Substitutions in a minibinder against an Opitutae tRNA-specific adenosine deaminase

The target is tRNA-specific adenosine deaminase from Opitutae.

Target sequence: MNDKQACEALRMVNSLAAKAKNNGKHPFAAVLLAEDTETILLSACNVSTVKHAEIELVRKAAEIYDSEFLWRCTLVTNFEPCAMCTGAIYWANVGRIVYGASETELIKLTGTHKENPTLRMPCREIIKAGAKQIQVLGPYDCVQGEILELHRNFWL

Starting binder: GEEEELLARLKELVKSGDLEEFIKVLEELASSIKSPELRAAAYVTIREVLDGELDMQEALNAMKVFLRRARELEAQQ

Co-folded model of the target and the binder:
Amino acid sequence: MNDKQACEALRMVNSLAAKAKNNGKHPFAAVLLAEDTETILLSACNVSTVKHAEIELVRKAAEIYDSEFLWRCTLVTNFEPCAMCTGAIYWANVGRIVYGASETELIKLTGTHKENPTLRMPCREIIKAGAKQIQVLGPYDCVQGEILELHRNFWL
Amino acid sequence: GEEEELLARLKELVKSGDLEEFIKVLEELASSIKSPELRAAAYVTIREVLDGELDMQEALNAMKVFLRRARELEAQQ
């Protein structure tokens, strides 16, 4: 997956996050792409405190697709997955993670907001602790401003 | 062939939103899968559509994956 493809996918994910925001939900979204890096197999948004977009996506994917298939797939998400979500992606065996904006940038927007008490653990460090060679791509400057802008007004 | 015609019909049914006929065509395709694991996954997909956990386009994409994998396994034999 090249940078142009990643940026296009991230913009589509950000539009899903914008729809979630318009429905009063936290503006987070994720999609699962097939091996072709174009076909959207599944999409998800945040549901609740534990049911993050990535968790809901992985839960649905694991019901349908086996681990060998998921290894060839790409999870695209607007923000760097948290430690909980990274662990779920790892065990589901999704072979590539693409994120638009870093968790560090999210923390700057949310600060100490009680609805988003962010863990400070980069997803790459969690992946490095495991034996799987999951590819992690991001952040992407092409979309980071658009993603952060969606959140700026939400946490006030 | 017949499989390609049924997949094309599924694409049209996604556009029209005819869920009842969509499920019938999915069931026909699922029943044609020889691999028990892939056939079970196809029936799980049908259940998830009926439960509202998958939309019609997501189910069509999943079915295409199952059929491609099923035909690859059959070609190995």

All structures and outcomes here are computed predictions, and none has been measured in an assay.

Round 1 is E58I, which is predicted to be detrimental to binding. Binder E58, on helix 4, rests against target L42 and hydrogen bonds to the backbone of target S43. With isoleucine there, no reliable binding pose emerges. Isoleucine could still offer nonpolar contact, but its side chain cannot accept a hydrogen bond, which is probably the important loss.

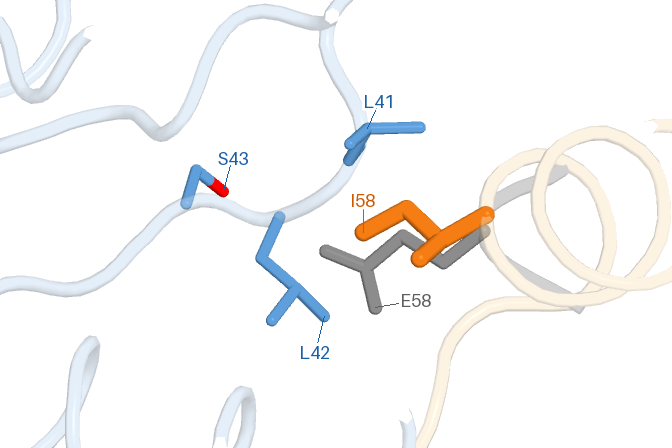
E58I laid onto the earlier pose beside target L41, L42 and S43, with the old side chain gray, the new one orange and target residues blue. Here and below, any dashes link polar atoms that lie close in one sampled model; the discussion ignores those that don't recur across predictions.

Round 2 combines D51E and L54V, and predicted affinity stands level with that of the running best. Binder position 51, on helix 3, has no lasting target contact with either acid. In the following loop, binder L54 lies against target I64, and the shorter valine loses that contact. The binder also adopts a different pose, so the tie says little about the leucine's value in the original one. Neither substitution is kept.

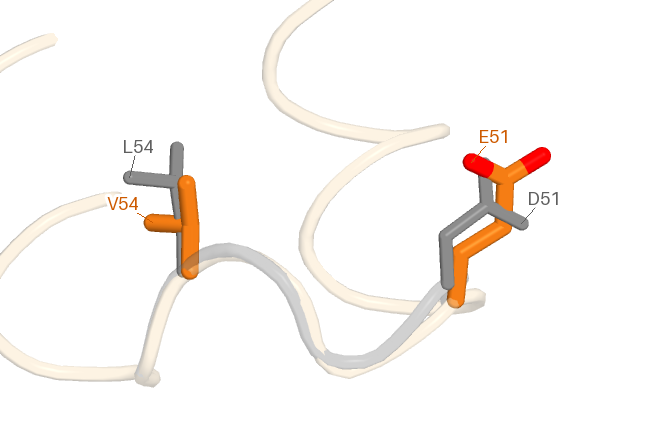
L54V and D51E, with the old binder laid onto the new pose.

In round 3, A41V leaves predicted binding unchanged. Binder A41, on helix 3, only grazes target I64, while valine makes fuller contact with it. The extra contact brings no evident benefit, and alanine stays.

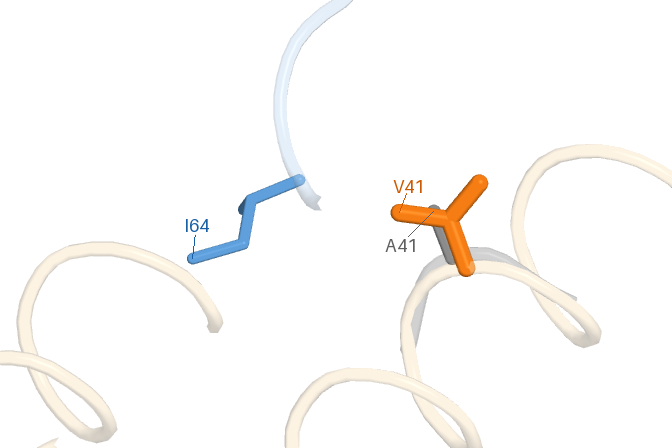
A41V beside target I64.

Round 4 tries E2R, which is predicted to be neutral for binding. Neither side chain at this helix 1 position engages the target. Elsewhere in the model, binder E53 gains packing and a salt bridge with target K60, and binder L54 meets target L42, but these add up to no gain and the substitution is dropped.

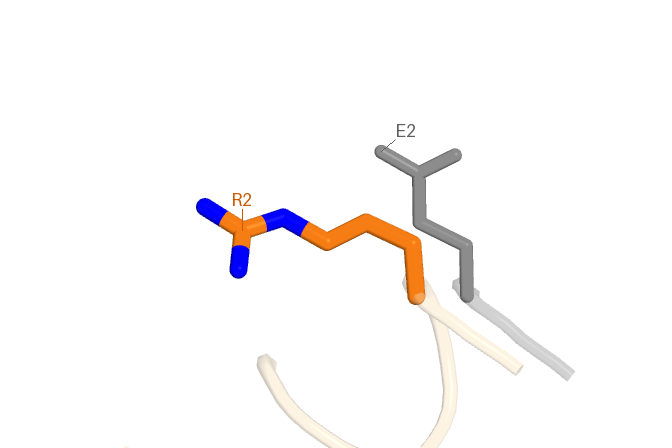
E2R, with no target residue near enough to draw.

After N61I and R69Y in round 5, expected affinity falls below that of the running best. On helix 4, binder N61 hydrogen bonds to the backbone of target I40, and binder R69 just brushes target E68. The variant cannot be placed on the target with confidence. Losing the asparagine's hydrogen bond is a plausible cause, though the two substitutions cannot be separated here.

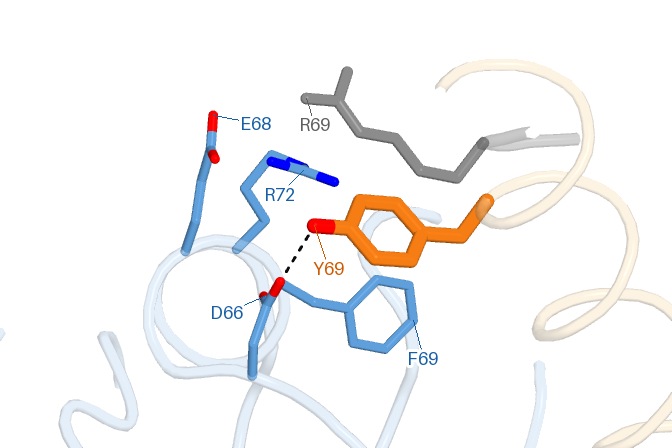
R69Y near target D66, E68, F69 and R72.

For E53Y in round 6, the prediction is weaker binding. Binder E53 sits in the loop between helices 3 and 4 and forms a salt bridge with target R59. Tyrosine has no negative charge to offer the arginine, which may be why the variant finds no convincing pose.

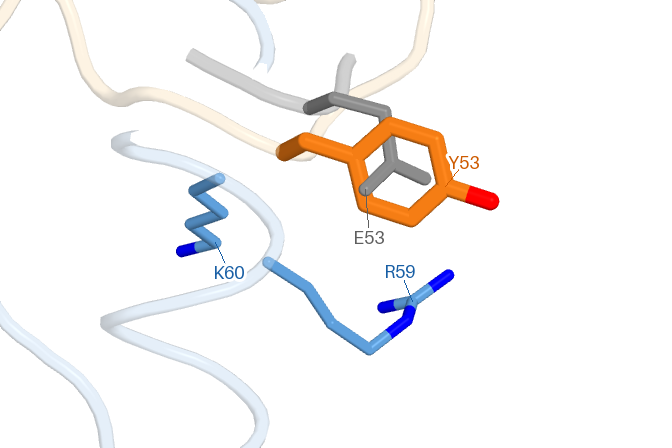
E53Y beside target R59 and K60.

Round 7 pairs T45I with E58R and is predicted to harm binding. Binder T45, on helix 3, makes only glancing contact with target I64, whereas binder E58 holds the hydrogen bond to the target S43 backbone. The variant's placement is uncertain. Arginine's side chain donates hydrogen bonds and cannot replace an acceptor, so position 58 is a suspect, but this pair does not isolate it.

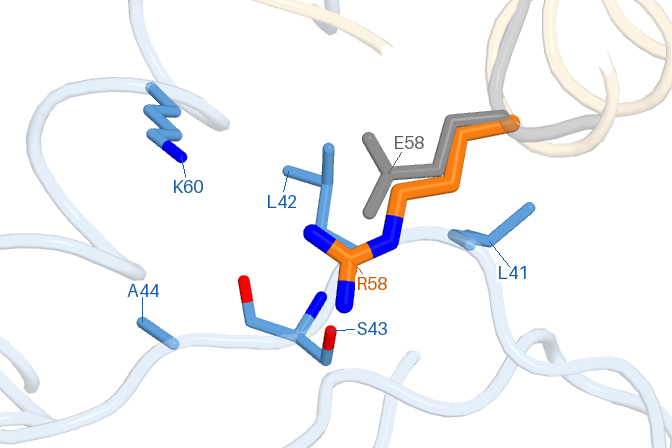
E58R laid onto the earlier pose near target L41, L42, S43, A44 and K60.

With I46A and F66P in round 8, modelled affinity drops below that of the running best. Binder I46, on helix 3, has no stable target contact, while binder F66, on helix 4, lies against target I64 and Y65. No dependable pose remains. Proline removes the aromatic ring and tends to break helices, and shortening I46 might also loosen the binder's own fold.

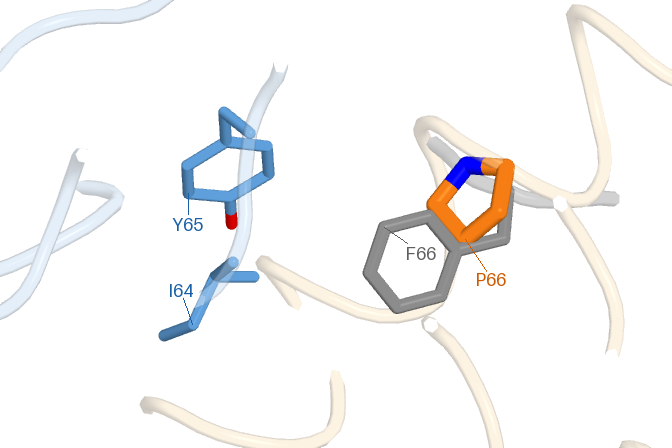
F66P laid onto the earlier pose beside target I64 and Y65.

Round 9 brings A62V and F66M, and predicted binding is weakened. Binder A62 and F66, a turn apart on helix 4, both touch target Y65, with F66 also reaching target I64. The variant has no well-defined pose. Valine may crowd the tyrosine, or flexible methionine may cover the patch less well than a flat ring.

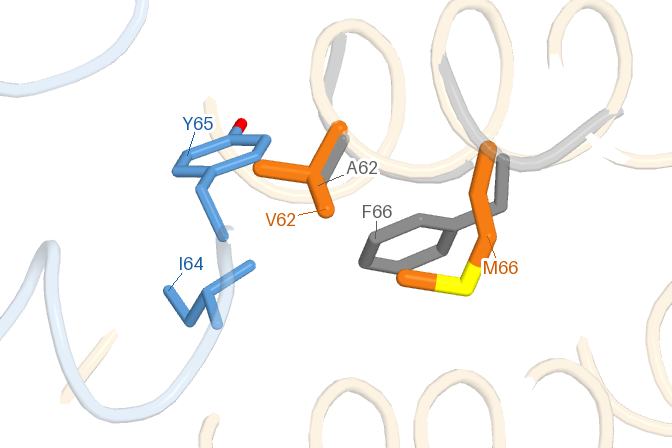
A62V and F66M laid onto the earlier pose beside target I64 and Y65.

In round 10, L50R is predicted to benefit binding. Neither leucine nor arginine at this helix 3 position makes a persistent target contact. The gains appear nearby, where binder R47 forms a salt bridge with target E63, binder E53 adds one with target K60, and binder L54 settles against target L42. The effect looks indirect, and since the last two also appear in round 4 without benefit, the contacts explain it only partly. L50R joins the running best.

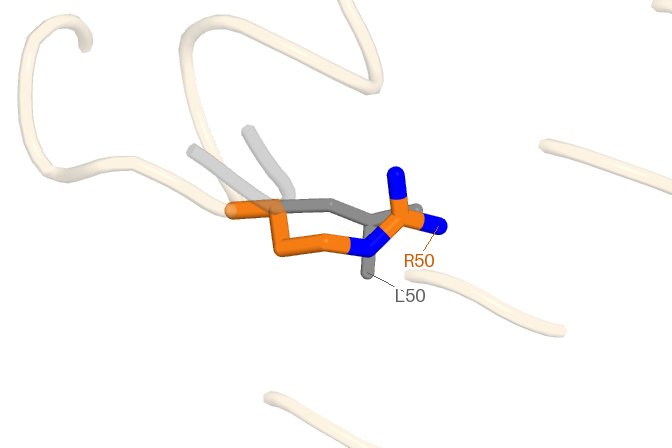
L50R, with no target residue close enough to show.

Predicted affinity after L26A and E37R in round 11 matches that of the running best. Binder position 26, on helix 2, stays out of contact. On helix 3, the new R37 skims target D66, but the opposite charges form no steady salt bridge. Neither substitution is carried forward.

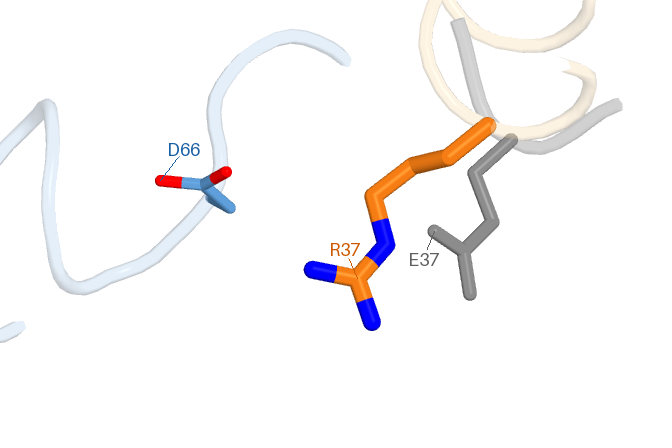
E37R near target D66.

Round 12 is N61M, and the computed result is weaker binding. In the running best, binder N61 touches target T39 as well as hydrogen bonding to the target I40 backbone. Methionine gives no trustworthy pose. Like isoleucine in round 5, it lacks the amide, and this single substitution strengthens the case that the polar group matters.

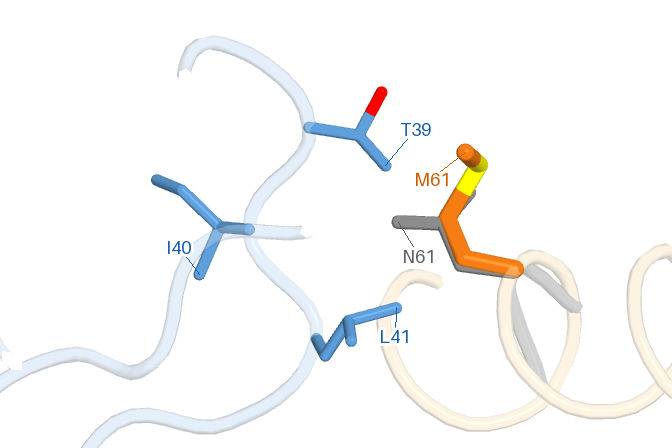
N61M laid onto the earlier pose beside target T39, I40 and L41.

Applied alone in round 13, E58R is predicted to be detrimental. Binder E58 now lies along target strand residues L41 and L42 and hydrogen bonds to both the backbone and side chain of target S43. With arginine, the binder no longer docks convincingly. Since isoleucine also loses ground here, the site seems to want a hydrogen bond acceptor.

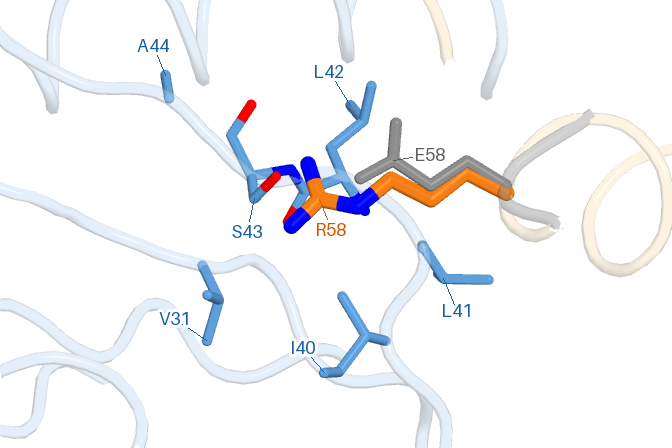
E58R laid onto the earlier pose near target V31 and I40 through A44.

Round 14 takes A62V by itself, and expected affinity stands far below that of the running best. Binder A62 puts its methyl group against target Y65, and the valine variant has no reliable pose. The likely explanation is a fit too close for a branched side chain. Unlike in round 9, binder F66 is intact, so valine alone is enough to do damage in this design.

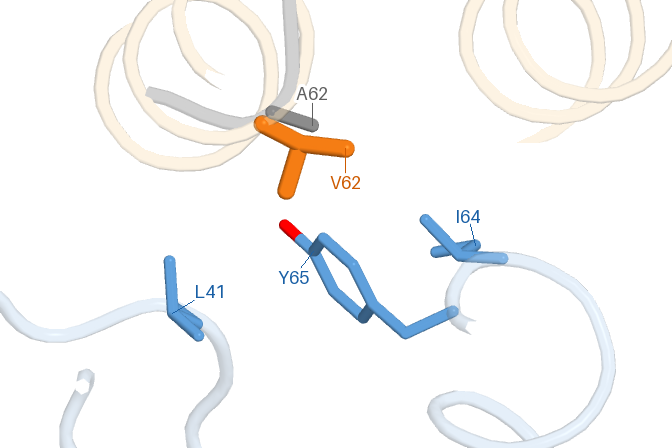
A62V laid onto the earlier pose beside target L41, I64 and Y65.

In round 15, E53K weakens predicted binding. Binder E53 forms salt bridges with target R59 and K60, and also has packing and a backbone hydrogen bond with K60. Lysine would put a positive charge next to two others, and that repulsion could explain why no clear pose is found.

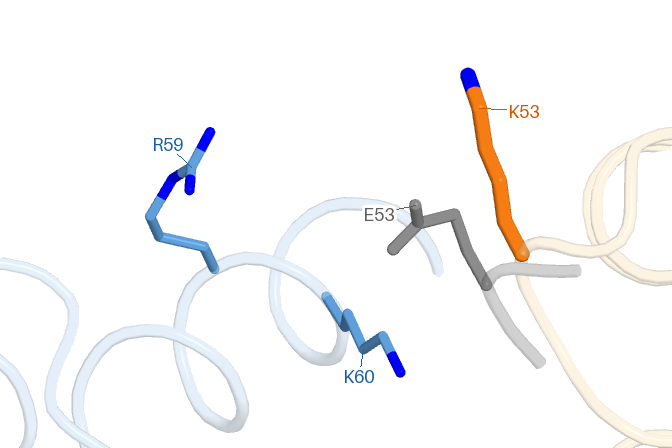
E53K beside target R59 and K60.

Round 16 tries E53M, which is predicted to be strongly detrimental. Methionine has roughly glutamate's reach but cannot make either salt bridge, and the pose is again uncertain. Aromatic, positive and flexible nonpolar replacements all lose here, pointing to the missing negative charge as the shared cause. The contacts do not explain why methionine fares worse than lysine.

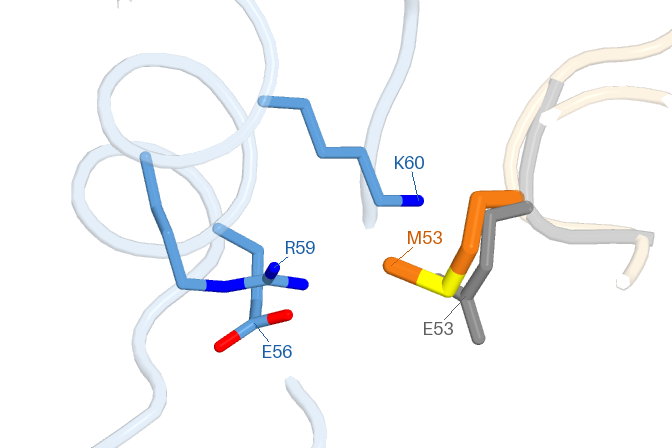
E53M laid onto the earlier pose near target E56, R59 and K60.

After E4D and E48L in round 17, predicted affinity stands far above that of the running best. Binder position 4, on helix 1, has no steady contact before or after. On helix 3, binder E48 sits close to the like charge of target E63, whereas leucine removes that charge and nestles against target I64. Trading repulsion for hydrophobic contact is the likelier source of the gain, although neither substitution is tested alone. The gain comes despite binder E53 losing its salt bridge to target K60. Both substitutions are kept.

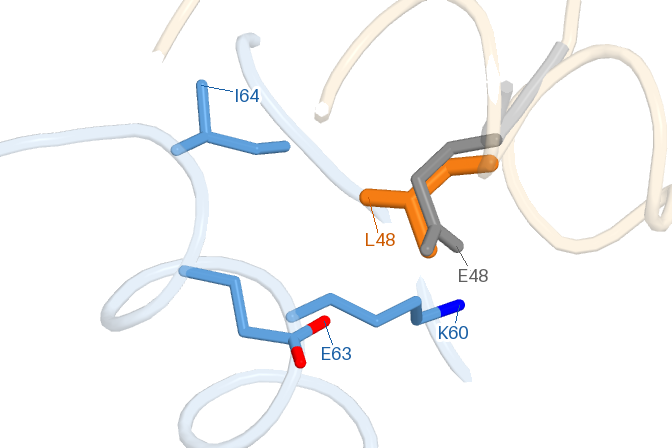
E48L beside target K60, E63 and I64.

Round 18 applies E37R on its own, and predicted binding is unchanged. Neither glutamate nor arginine holds a target contact in this comparison. As in round 11, the charge at binder position 37 seems to matter little, and glutamate stays.

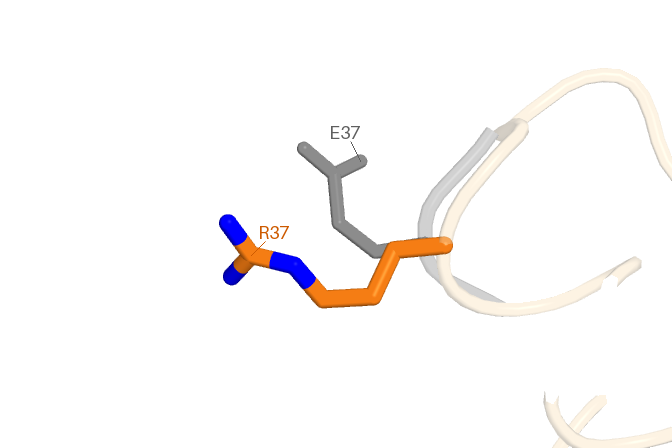
E37R, with no target residue within drawing distance.

In round 19, A41G is predicted to help binding. Glycine, like alanine, only grazes target I64, but binder V44 now presses against that residue and binder R69 against target F69. Removing the methyl group may let the helices settle closer. That is tentative, because the larger valine is tolerated in round 3, albeit in an earlier design. A41G is kept.

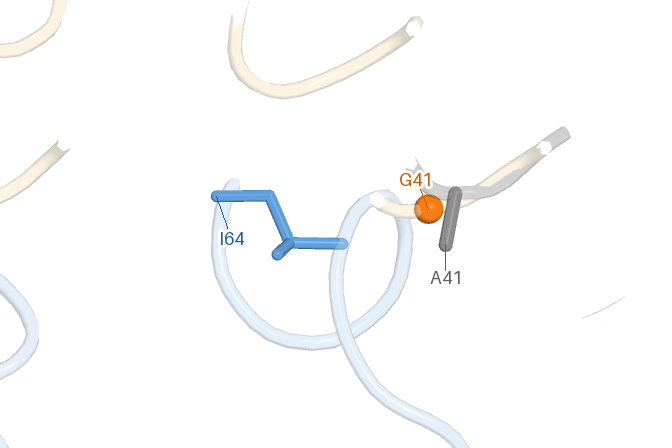
A41G beside target I64.

The overall best design carries E4D, A41G, E48L and L50R. It is predicted to bind far better than the starting binder, with a confidently modelled interface.

Final sequence: GEEDELLARLKELVKSGDLEEFIKVLEELASSIKSPELRAGAYVTIRLVRDGELDMQEALNAMKVFLRRARELEAQQ

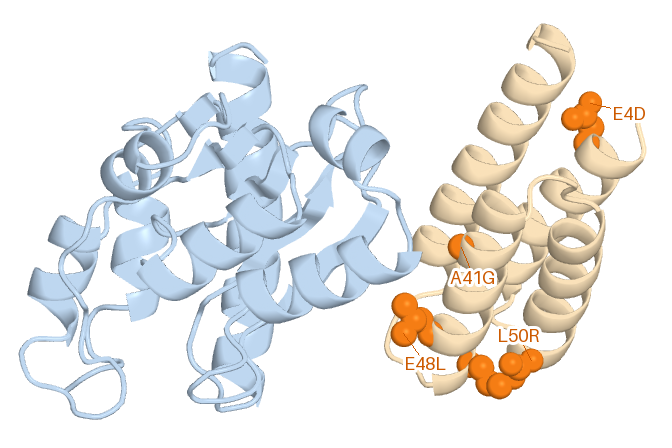
The final complex, with the target pale blue, the binder pale orange and side chains that differ from the start as orange spheres.

The predictions favor a binder that covers the target's hydrophobic patch of I64, Y65 and F69 with well-fitted nonpolar side chains. Binder V44, L48, L54 and F66 surround target I64, while binder V65 and F66 meet target Y65, and V65 also reaches target F69. Extra bulk is not automatically useful: binder position 62 does much better with alanine than valine, and position 41 gains from glycine but not from valine.

Around that patch, the predictions favor specific polar partners. These are glutamate at binder 53 for target R59, glutamate at binder 58 for hydrogen bonds to target S43, and asparagine at binder 61 for the target I40 backbone. Near target E63, they favor binder R47 as a salt bridge partner and leucine over an acid at 48, with arginine at 50 apparently helping indirectly. They argue against removing the negative charge at 53, replacing the hydrogen bonding groups at 58 or 61, enlarging 62 and, on the evidence of paired substitutions only, giving up the phenylalanine at 66.